The target is a bacterial protein containing an ArsR-type helix-turn-helix domain, a fold common among DNA-binding transcriptional regulators. The site is a largely helical surface where Leu23, Ala27, Ile73, Pro75 and Leu78 form a hydrophobic patch, bordered by Asp24, Gln28 and Arg29 on one side and by Arg79, His82, Leu85 and Arg86 on the other.

Target sequence: MARAATTADAFNAVAEPRRRQILDLLAQRERPVNDLVELLGLAQPQVSKHLRVLREVDLVHVRDEGRQRMYRINPGPLRDIHDWLRKYEQFWTERFDLMDTVLQELIEEDADDHD

The binder is a nanobody, numbered sequentially along its chain, and it reaches the site with all three CDR loops.

Starting sequence: QVQLQESGGGLVQAGGSLRLSCAASGGAEDIVYMAWFRQAPGKAREFAAGIHSVFESTDYEDSVKGRFTISRDNAKNTMYLQMNSLKPEDTAVYYCAARQGLFLFNPSEADAYDYWGKGTQVTVSS

This is the structural model for those sequences.
Amino acid sequence: MARAATTADAFNAVAEPRRRQILDLLAQRERPVNDLVELLGLAQPQVSKHLRVLREVDLVHVRDEGRQRMYRINPGPLRDIHDWLRKYEQFWTERFDLMDTVLQELIEEDADDHD
Amino acid sequence: QVQLQESGGGLVQAGGSLRLSCAASGGAEDIVYMAWFRQAPGKAREFAAGIHSVFESTDYEDSVKGRFTISRDNAKNTMYLQMNSLKPEDTAVYYCAARQGLFLFNPSEADAYDYWGKGTQVTVSS
């Protein structure tokens, strides 16, 4: 039996980079699926699957415009996720910015050695 | 390419008011977050206020909260900063900054912004 969508389901939805790209594009304007397919370079079934996930957790809405389905961002729930993540990212960014720099240097040194 | 043009700076006496504008052009519809940074003589550039056009939310640095009000006219792609109760320590070059991505976790970090204006001088005399 499928469970109802929760806040955790919405967070999982935005963890996927492709779904964040979709949300960025929809923040600019409403778009049909074919726009997203072209802009992302993904197959239509992949885009449609991502849109279904986003719609199921109420992060996007769809409306009919003639023969096209137009998708748009739903800003309320997204704002809640964004504000929550902003608290944690600000706290952790000060500590992890230094660590990311060190890790990037180590990755670059490892790549050079490996070649 | 997005271009940002500030205006509205000038000289004002302490306790006075100014209104800054930042007009965005050249693909400005992709901009989701706009902010004002300021740089006082001899100091680092620091965040003052920002506005998210999608979430319709605002951010203020503590030193300006209650005195400054940020707003945006999305139809004109223009951001405004109403500065009231100005103090000599508000003297700075004010820069408009803009970002495209929907999520912005650290609005105070200058590196998070994709576009910058040339700045407008605000001078508050005692």
């Amino acid at each position: 039996m499928a469970r109802a969508a929760t806040t955790a389901d919405a967070f999982n939805a935005v963890a996927e980079p492709r779904r964040r790209q979709i949300l960025d594009l929809l923040a600019q304007r409403e778009r049909p699926v074919n726009d997203l397919v072209e802009l992302l370079g993904l197959a239509q079934p992949q885009v449609s699957k991502h849109l279904r996930v986003l719609r199921e957790v109420d992060l996007v809405h769809v409306r009919d415009e003639g023969r096209q389905r137009m998708y748009r961002i739903n800003p309320g729930p997204l704002r809640d996720i964004h504000d929550w993540l902003r608290k944690y990212e600000q706290f952790w960014t000060e500590r992890f910015d230094l660590m990311d720099t060190v890790l990037q240097e180590l990755i670059e040194e490892d790549a050079d050695d490996h070649d | 390419q997005v271009q940002l043009q500030e205006s509205g700076g000038g000289l004002v006496q302490a306790g006075g008011s100014l209104r800054l504008s930042c007009a965005a052009s050249g693909g400005a519809e992709d901009i989701v977050y706009m902010a004002w940074f300021r740089q006082a003589p001899g100091k680092a550039r620091e965040f003052a206020a920002g506005i998210h056009s999608v979430f319709e939310s605002t951010d203020y640095e503590d030193s300006v909260k209650g005195r400054f009000t940020i707003s945006r006219d999305n139809a004109k792609n223009t951001m405004y900063l109403q500065m009231n109760s100005l103090k000599p320590e508000d003297t700075a070059v004010y820069y408009c900054a803009a970002r495209q991505g929907l999520f912005l976790f650290n609005p105070s970090e200058a590196d998070a912004y994709d576009y910058w204006g040339k700045g407008t001088q605000v001078t508050v005399s005692s």

Every structure and every effect on binding described here is a computer prediction, with nothing measured. Each mutant is built on the best design so far, the incumbent, and compared with it.

The first mutant is Y33K/L104F. Tyr33 in CDR1 only grazes the target's Arg86, while Leu104 in CDR3 hydrogen-bonds through the backbone to His82 and Arg86. Predicted affinity is far lower, and the edits are dropped. No reliable pose emerges. A lysine near Arg86 could be repelled, or a ring at 104 could disturb the backbone bonds, but the two effects cannot be separated.

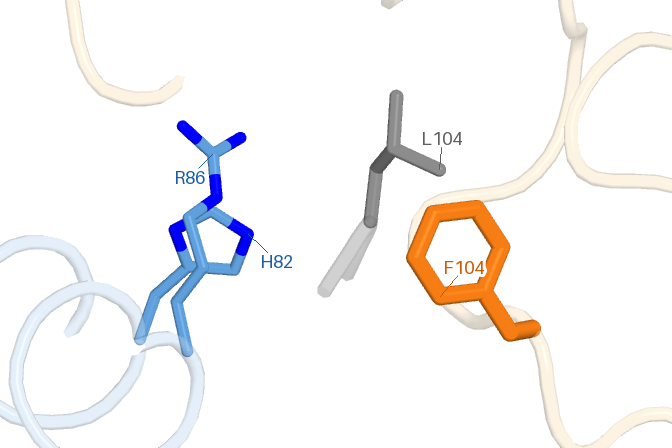
L104F laid onto the incumbent's pose beside His82 and Arg86, with the old side chain in gray, the new one in orange and target residues in blue. Here and below, any dashes link polar atoms that lie close in one sampled model; a bond that most other predictions lack is treated as absent in the text.

S57Y/L102W enlarges two side chains. Ser57 in CDR2 brushes the target's Arg79, and Leu102 in CDR3 rests against Leu23, Ala27 and Ile73, with a backbone hydrogen bond to Asp24. The result is a large predicted loss, with no convincing placement of the nanobody. Tryptophan may be too bulky for the space leucine fills, though the tyrosine could also contribute.

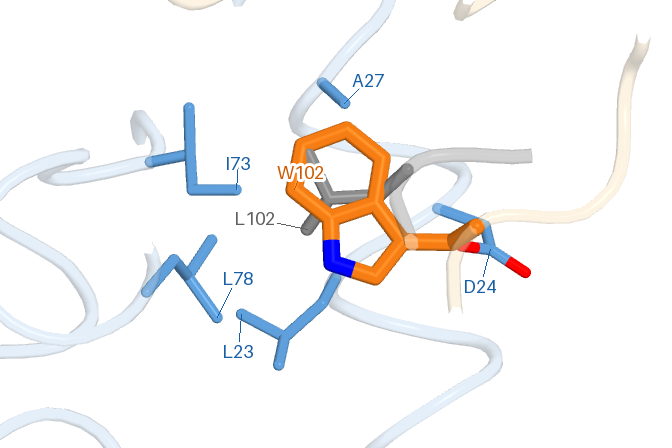
L102W with the target's Leu23, Asp24, Ala27, Ile73 and Leu78.

L104I/F105M/D111S lies entirely in CDR3. Leu104 supplies the backbone bonds just described, Phe105 lies across the target's His82, Leu85, Arg86 and Glu89, and Asp111 has no lasting contact. This mutant is expected to be a much stronger binder and becomes the incumbent. Ile104 keeps both bonds, Met105 settles against Leu85, and Ser111 stays clear of the target, while the binder's Leu102 picks up Leu78. Perhaps a β-branched isoleucine steadies the loop and a flexible methionine lets it seat better, but no single edit can be credited.

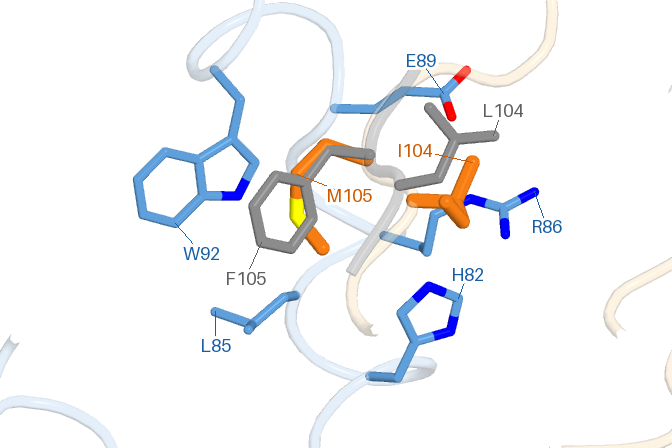
F105M and L104I with the target's His82, Leu85, Arg86, Glu89 and Trp92.

Next comes L102V/P107L, also in CDR3. Leu102 now contacts the target's Ala27, Ile73 and Leu78 and bonds to Asp24, and Pro107 leans on Arg86. The pair is predicted to destabilize the complex severely, leaving no trustworthy pose. Valine may be too short to reach across the hydrophobic patch, and losing proline may loosen the loop.

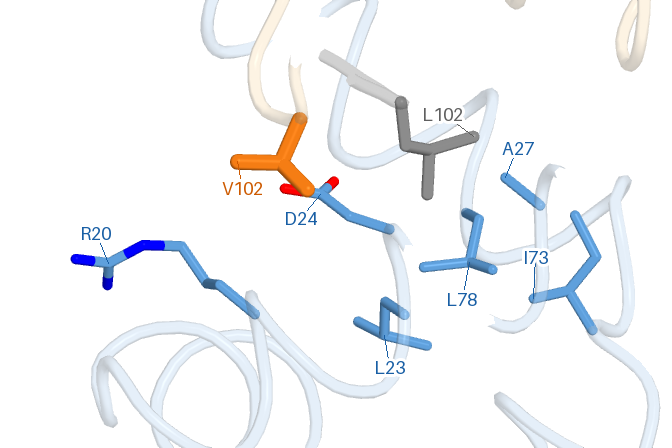
L102V laid onto the incumbent's pose, with the target's Arg20, Leu23, Asp24, Ala27, Ile73 and Leu78.

F55Y/L102F changes both Leu102, in its hydrophobic patch, and Phe55 in CDR2, which nestles among the target's Pro75, Leu78, Arg79 and His82 and makes a backbone hydrogen bond to Arg79. It ranks far lower, and its binding mode is unresolved. The added hydroxyl might be buried without a partner, or a flat ring at 102 might fit poorly where a branched chain sat.

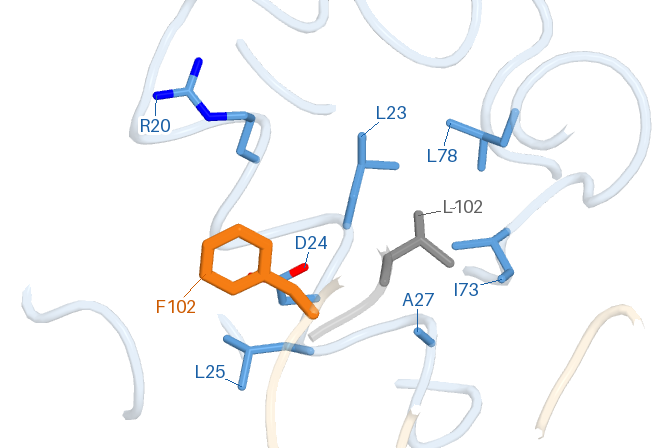
L102F laid onto the incumbent's pose, with the target's Arg20, Leu23, Asp24, Leu25, Ala27, Ile73 and Leu78.

In G101I/F103D/E109I, the CDR3 residues replaced are Gly101, which just reaches the target's Asp24, Phe103, which lies against His82, and Glu109, which has no persistent partner. Predicted affinity is much lower, and the nanobody finds no definite position. Aspartate at 103 is a plausible cause, since it puts a charge where a hydrophobic ring was packed, although either isoleucine could add to the loss.

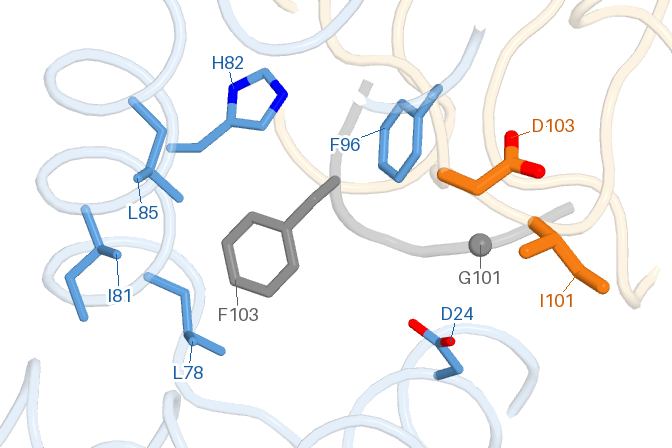
F103D and G101I laid onto the incumbent's pose, with the target's Asp24, Leu78, Ile81, His82, Leu85 and Phe96.

D30T/D114K replaces two aspartates. Asp30 in CDR1 touches the target's Gln28 and forms a salt bridge with Arg29, whereas Asp114 in CDR3 makes no regular contact. This is a predicted gain, and both edits are carried forward. Thr30 keeps Gln28 but gives up the salt bridge, and Lys114 finds no partner, so the contacts do not explain the result. A less negative binder may simply suit a target with an acidic C-terminal stretch.

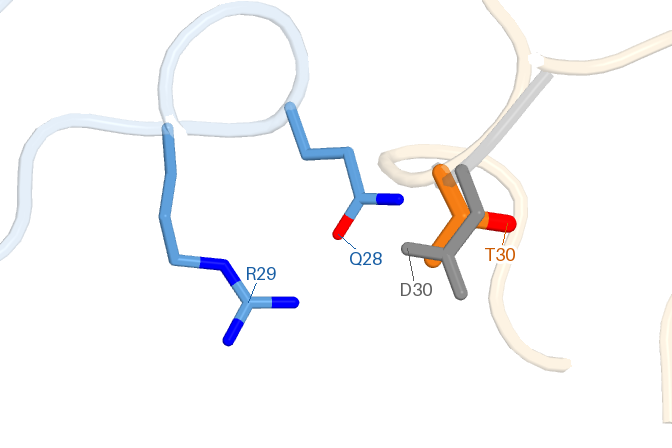
D30T with the target's Gln28 and Arg29.

V32F/D59E/I104L spans all three loops. Val32 is at the edge of contact with the target's Ala27, Asp59 forms a salt bridge with Arg86, and Ile104 has a backbone bond to His82. The mutant is expected to be a much weaker binder and is set aside. Yet it still docks: Phe32 meets Ala27, Glu59 and Leu104 preserve the old interactions, and Leu102 and Phe103 gain Leu23 and Leu78, respectively. Elsewhere, the binder's Glu29 loses its salt bridge to the target's Arg29, Val54 leaves Pro75, and Met105 leaves Arg86. These scattered changes suggest that edits which fit locally can unsettle the rest of the interface.

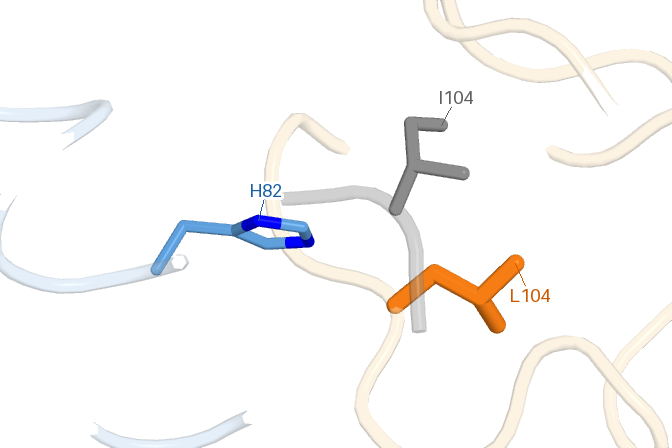
I104L beside the target's His82.

F55V/S57T/L102Q alters Phe55 in its niche between the target's Pro75 and His82, Ser57 at the fringe of Arg79, and Leu102 against Ala27 and Leu78. A large predicted loss follows, without a credible pose. Valine offers much less surface than phenylalanine and glutamine brings a polar amide to a nonpolar patch, so two hydrophobic anchors are probably compromised together.

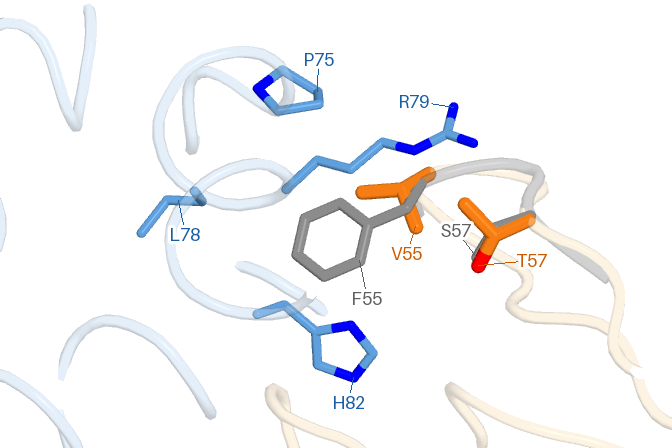
F55V and S57T laid onto the incumbent's pose, with the target's Pro75, Leu78, Arg79 and His82.

D59E/L102F lengthens the CDR2 side chain that pairs with the target's Arg86 and replaces the leucine lying on Ala27 and Leu78. It ranks far lower, and the pose is uncertain. Glu59 held its salt bridge in an earlier mutant, whereas both mutants with Phe102 lack a dependable pose. That points toward the ring at 102, without clearing the glutamate.

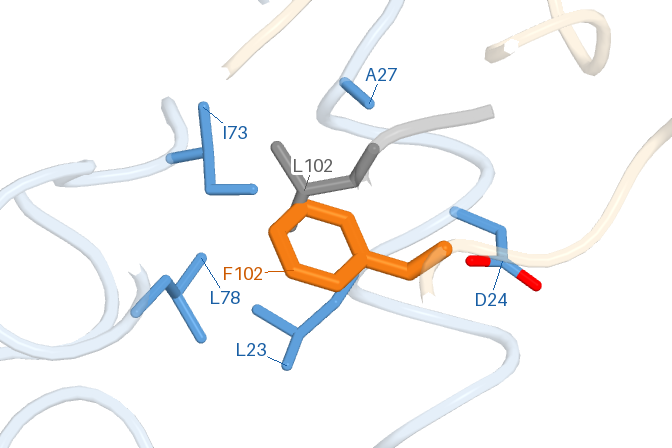
L102F with the target's Leu23, Asp24, Ala27, Ile73 and Leu78.

L102Y/F103H/I104R rewrites the middle of CDR3, where Leu102 covers the target's Ala27 and Leu78, Phe103 contacts Ile81 and His82, and Ile104 bonds to His82. These edits are predicted to destabilize the complex greatly, and no clear docking remains. All three add polarity to a hydrophobic segment, and the arginine may also be repelled by the target's Arg86.

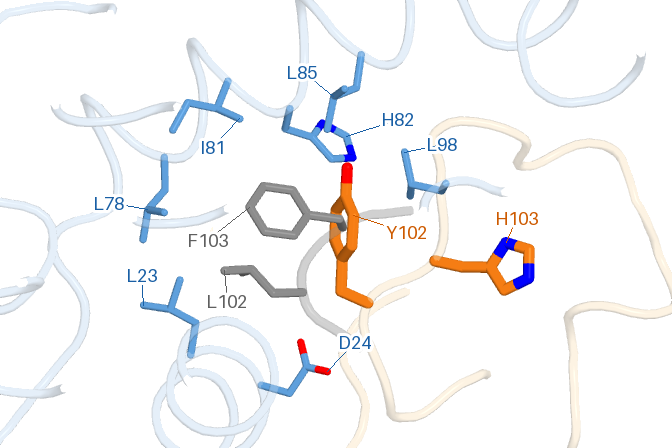
L102Y and F103H laid onto the incumbent's pose, with the target's Leu23, Asp24, Leu78, Ile81, His82, Leu85 and Leu98.

T30D/I104L/M105F restores three starting residues. In the incumbent, Thr30 touches the target's Gln28, Ile104 bonds to His82, and Met105 lies along Leu85 and Arg86. Predicted affinity is far lower, with no firm pose, even though these residues docked in the starting design. This suggests that the earlier gains depend on at least one of Thr30, Ile104 and Met105, since Ser111 and Lys114 are still present and do not suffice.

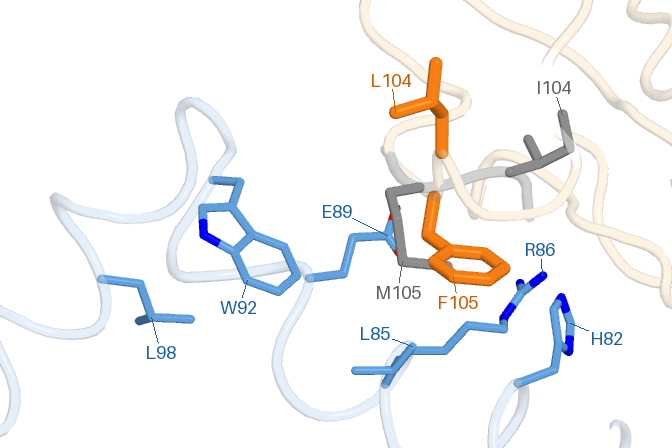
M105F and I104L with the target's His82, Leu85, Arg86, Glu89, Trp92 and Leu98.

T30I/G101I/F103S replaces Thr30 beside the target's Gln28, Gly101 near Asp24, and Phe103 against Ile81 and His82. The outcome is a large predicted loss, and the complex cannot be placed with confidence. Serine probably leaves the space of the ring empty, and isoleucine at 101 would offer nothing to the nearby carboxylate.

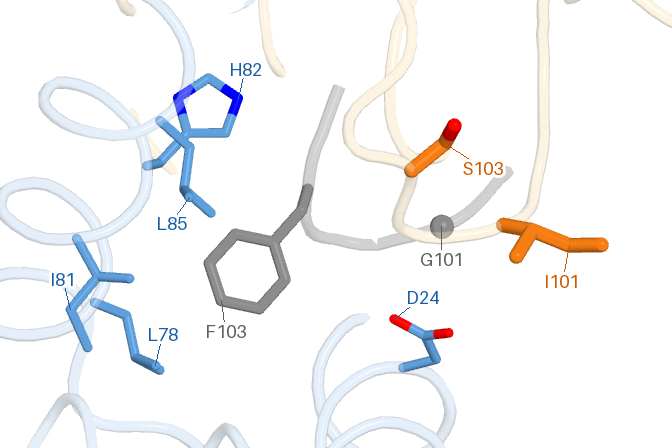
F103S and G101I laid onto the incumbent's pose, with the target's Asp24, Leu78, Ile81, His82 and Leu85.

G101K/S108G/E109R changes three CDR3 residues: Gly101 only skims the target's Asp24, and neither Ser108 nor Glu109 has a stable contact. It ranks higher and takes over as the incumbent. The pose shifts, with Lys101 forming a salt bridge to Asp24 and lying against the target's Asp113, and Arg109 pairing with the target's Asp110. Gly108 remains out of contact, while the binder's Val32 now rests on Ala27 and Ile104 regains its backbone bond to Arg86. Charge complementarity is the likely reason, though the edits are not tested separately. Position 101 evidently has room for a long side chain, so bulk alone is unlikely to explain the losses with isoleucine.

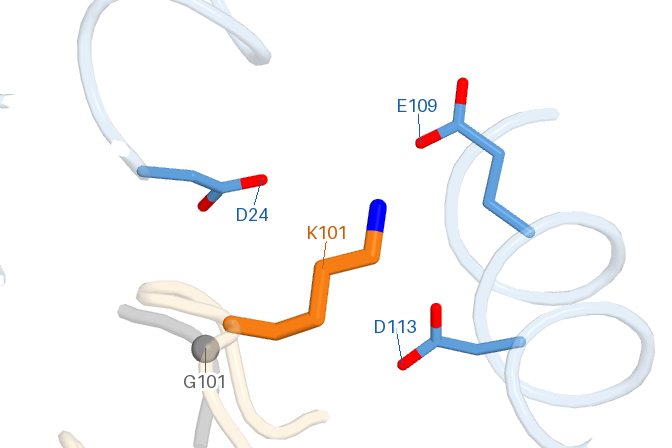
G101K with the target's Asp24, Glu109 and Asp113.

F103S/I104L replaces Phe103, now packed against the target's Val14, Ile81 and His82, and Ile104, with its backbone bonds to His82 and Arg86. It is expected to be a far weaker binder and yields no reliable pose. Leucine at 104 has been compatible with docking before, so the missing ring is the likelier cause, and the new salt bridges apparently cannot compensate.

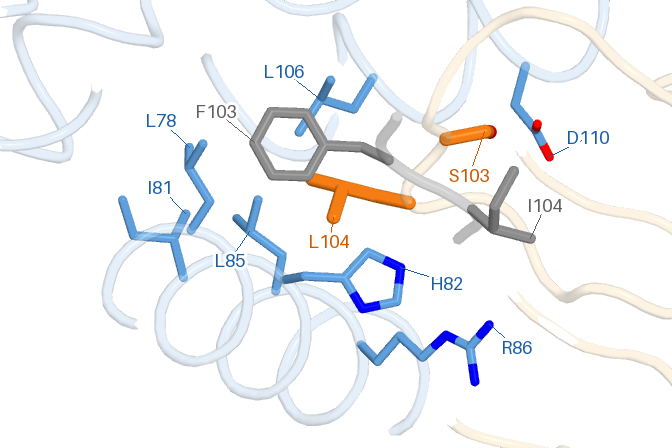
I104L and F103S laid onto the incumbent's pose, with the target's Leu78, Ile81, His82, Leu85, Arg86, Leu106 and Asp110.

The best design overall carries D30T/G101K/L104I/F105M/S108G/E109R/D111S/D114K. Its predicted affinity is far higher than that of the starting nanobody, and its interface is modelled with confidence.

Final sequence: QVQLQESGGGLVQAGGSLRLSCAASGGAETIVYMAWFRQAPGKAREFAAGIHSVFESTDYEDSVKGRFTISRDNAKNTMYLQMNSLKPEDTAVYYCAARQKLFIMNPGRASAYKYWGKGTQVTVSS

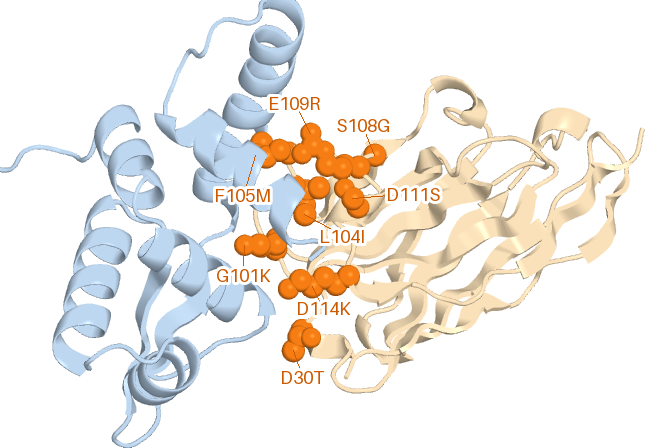
The whole final complex, with the target in pale blue, the binder in pale orange and the side chains that differ from the start as orange spheres.

Against this target, the predictions favor a hydrophobic center with closely matched shapes. The binder's Phe55 sits among Pro75, Leu78, Arg79 and His82, its Leu102 covers Ala27, Ile73 and Leu78, and its Phe103 meets Val14, Ile81 and His82. Next to them, the favored pairing is Ile104, whose backbone bonds to His82 and Arg86, and a flexible Met105 against the target's Leu85, Arg86 and Leu106.

Around that center, the predictions favor complementary charges. The binder's Arg99, Lys101 and Arg109 face the acidic group of Asp24, Asp110 and Asp113, while its Glu29 and Asp59 pair with the target's Arg29 and Arg86. A small, neutral threonine suffices at 30. The changes to avoid are aromatic, shorter or polar residues at 102, small or polar ones at 103, replacement of Phe55, and a return to leucine at 104. Every mutant with one of these is predicted to bind much more weakly, although each also carried other edits, so the case is strongest where the pattern repeats, at 102 and 103.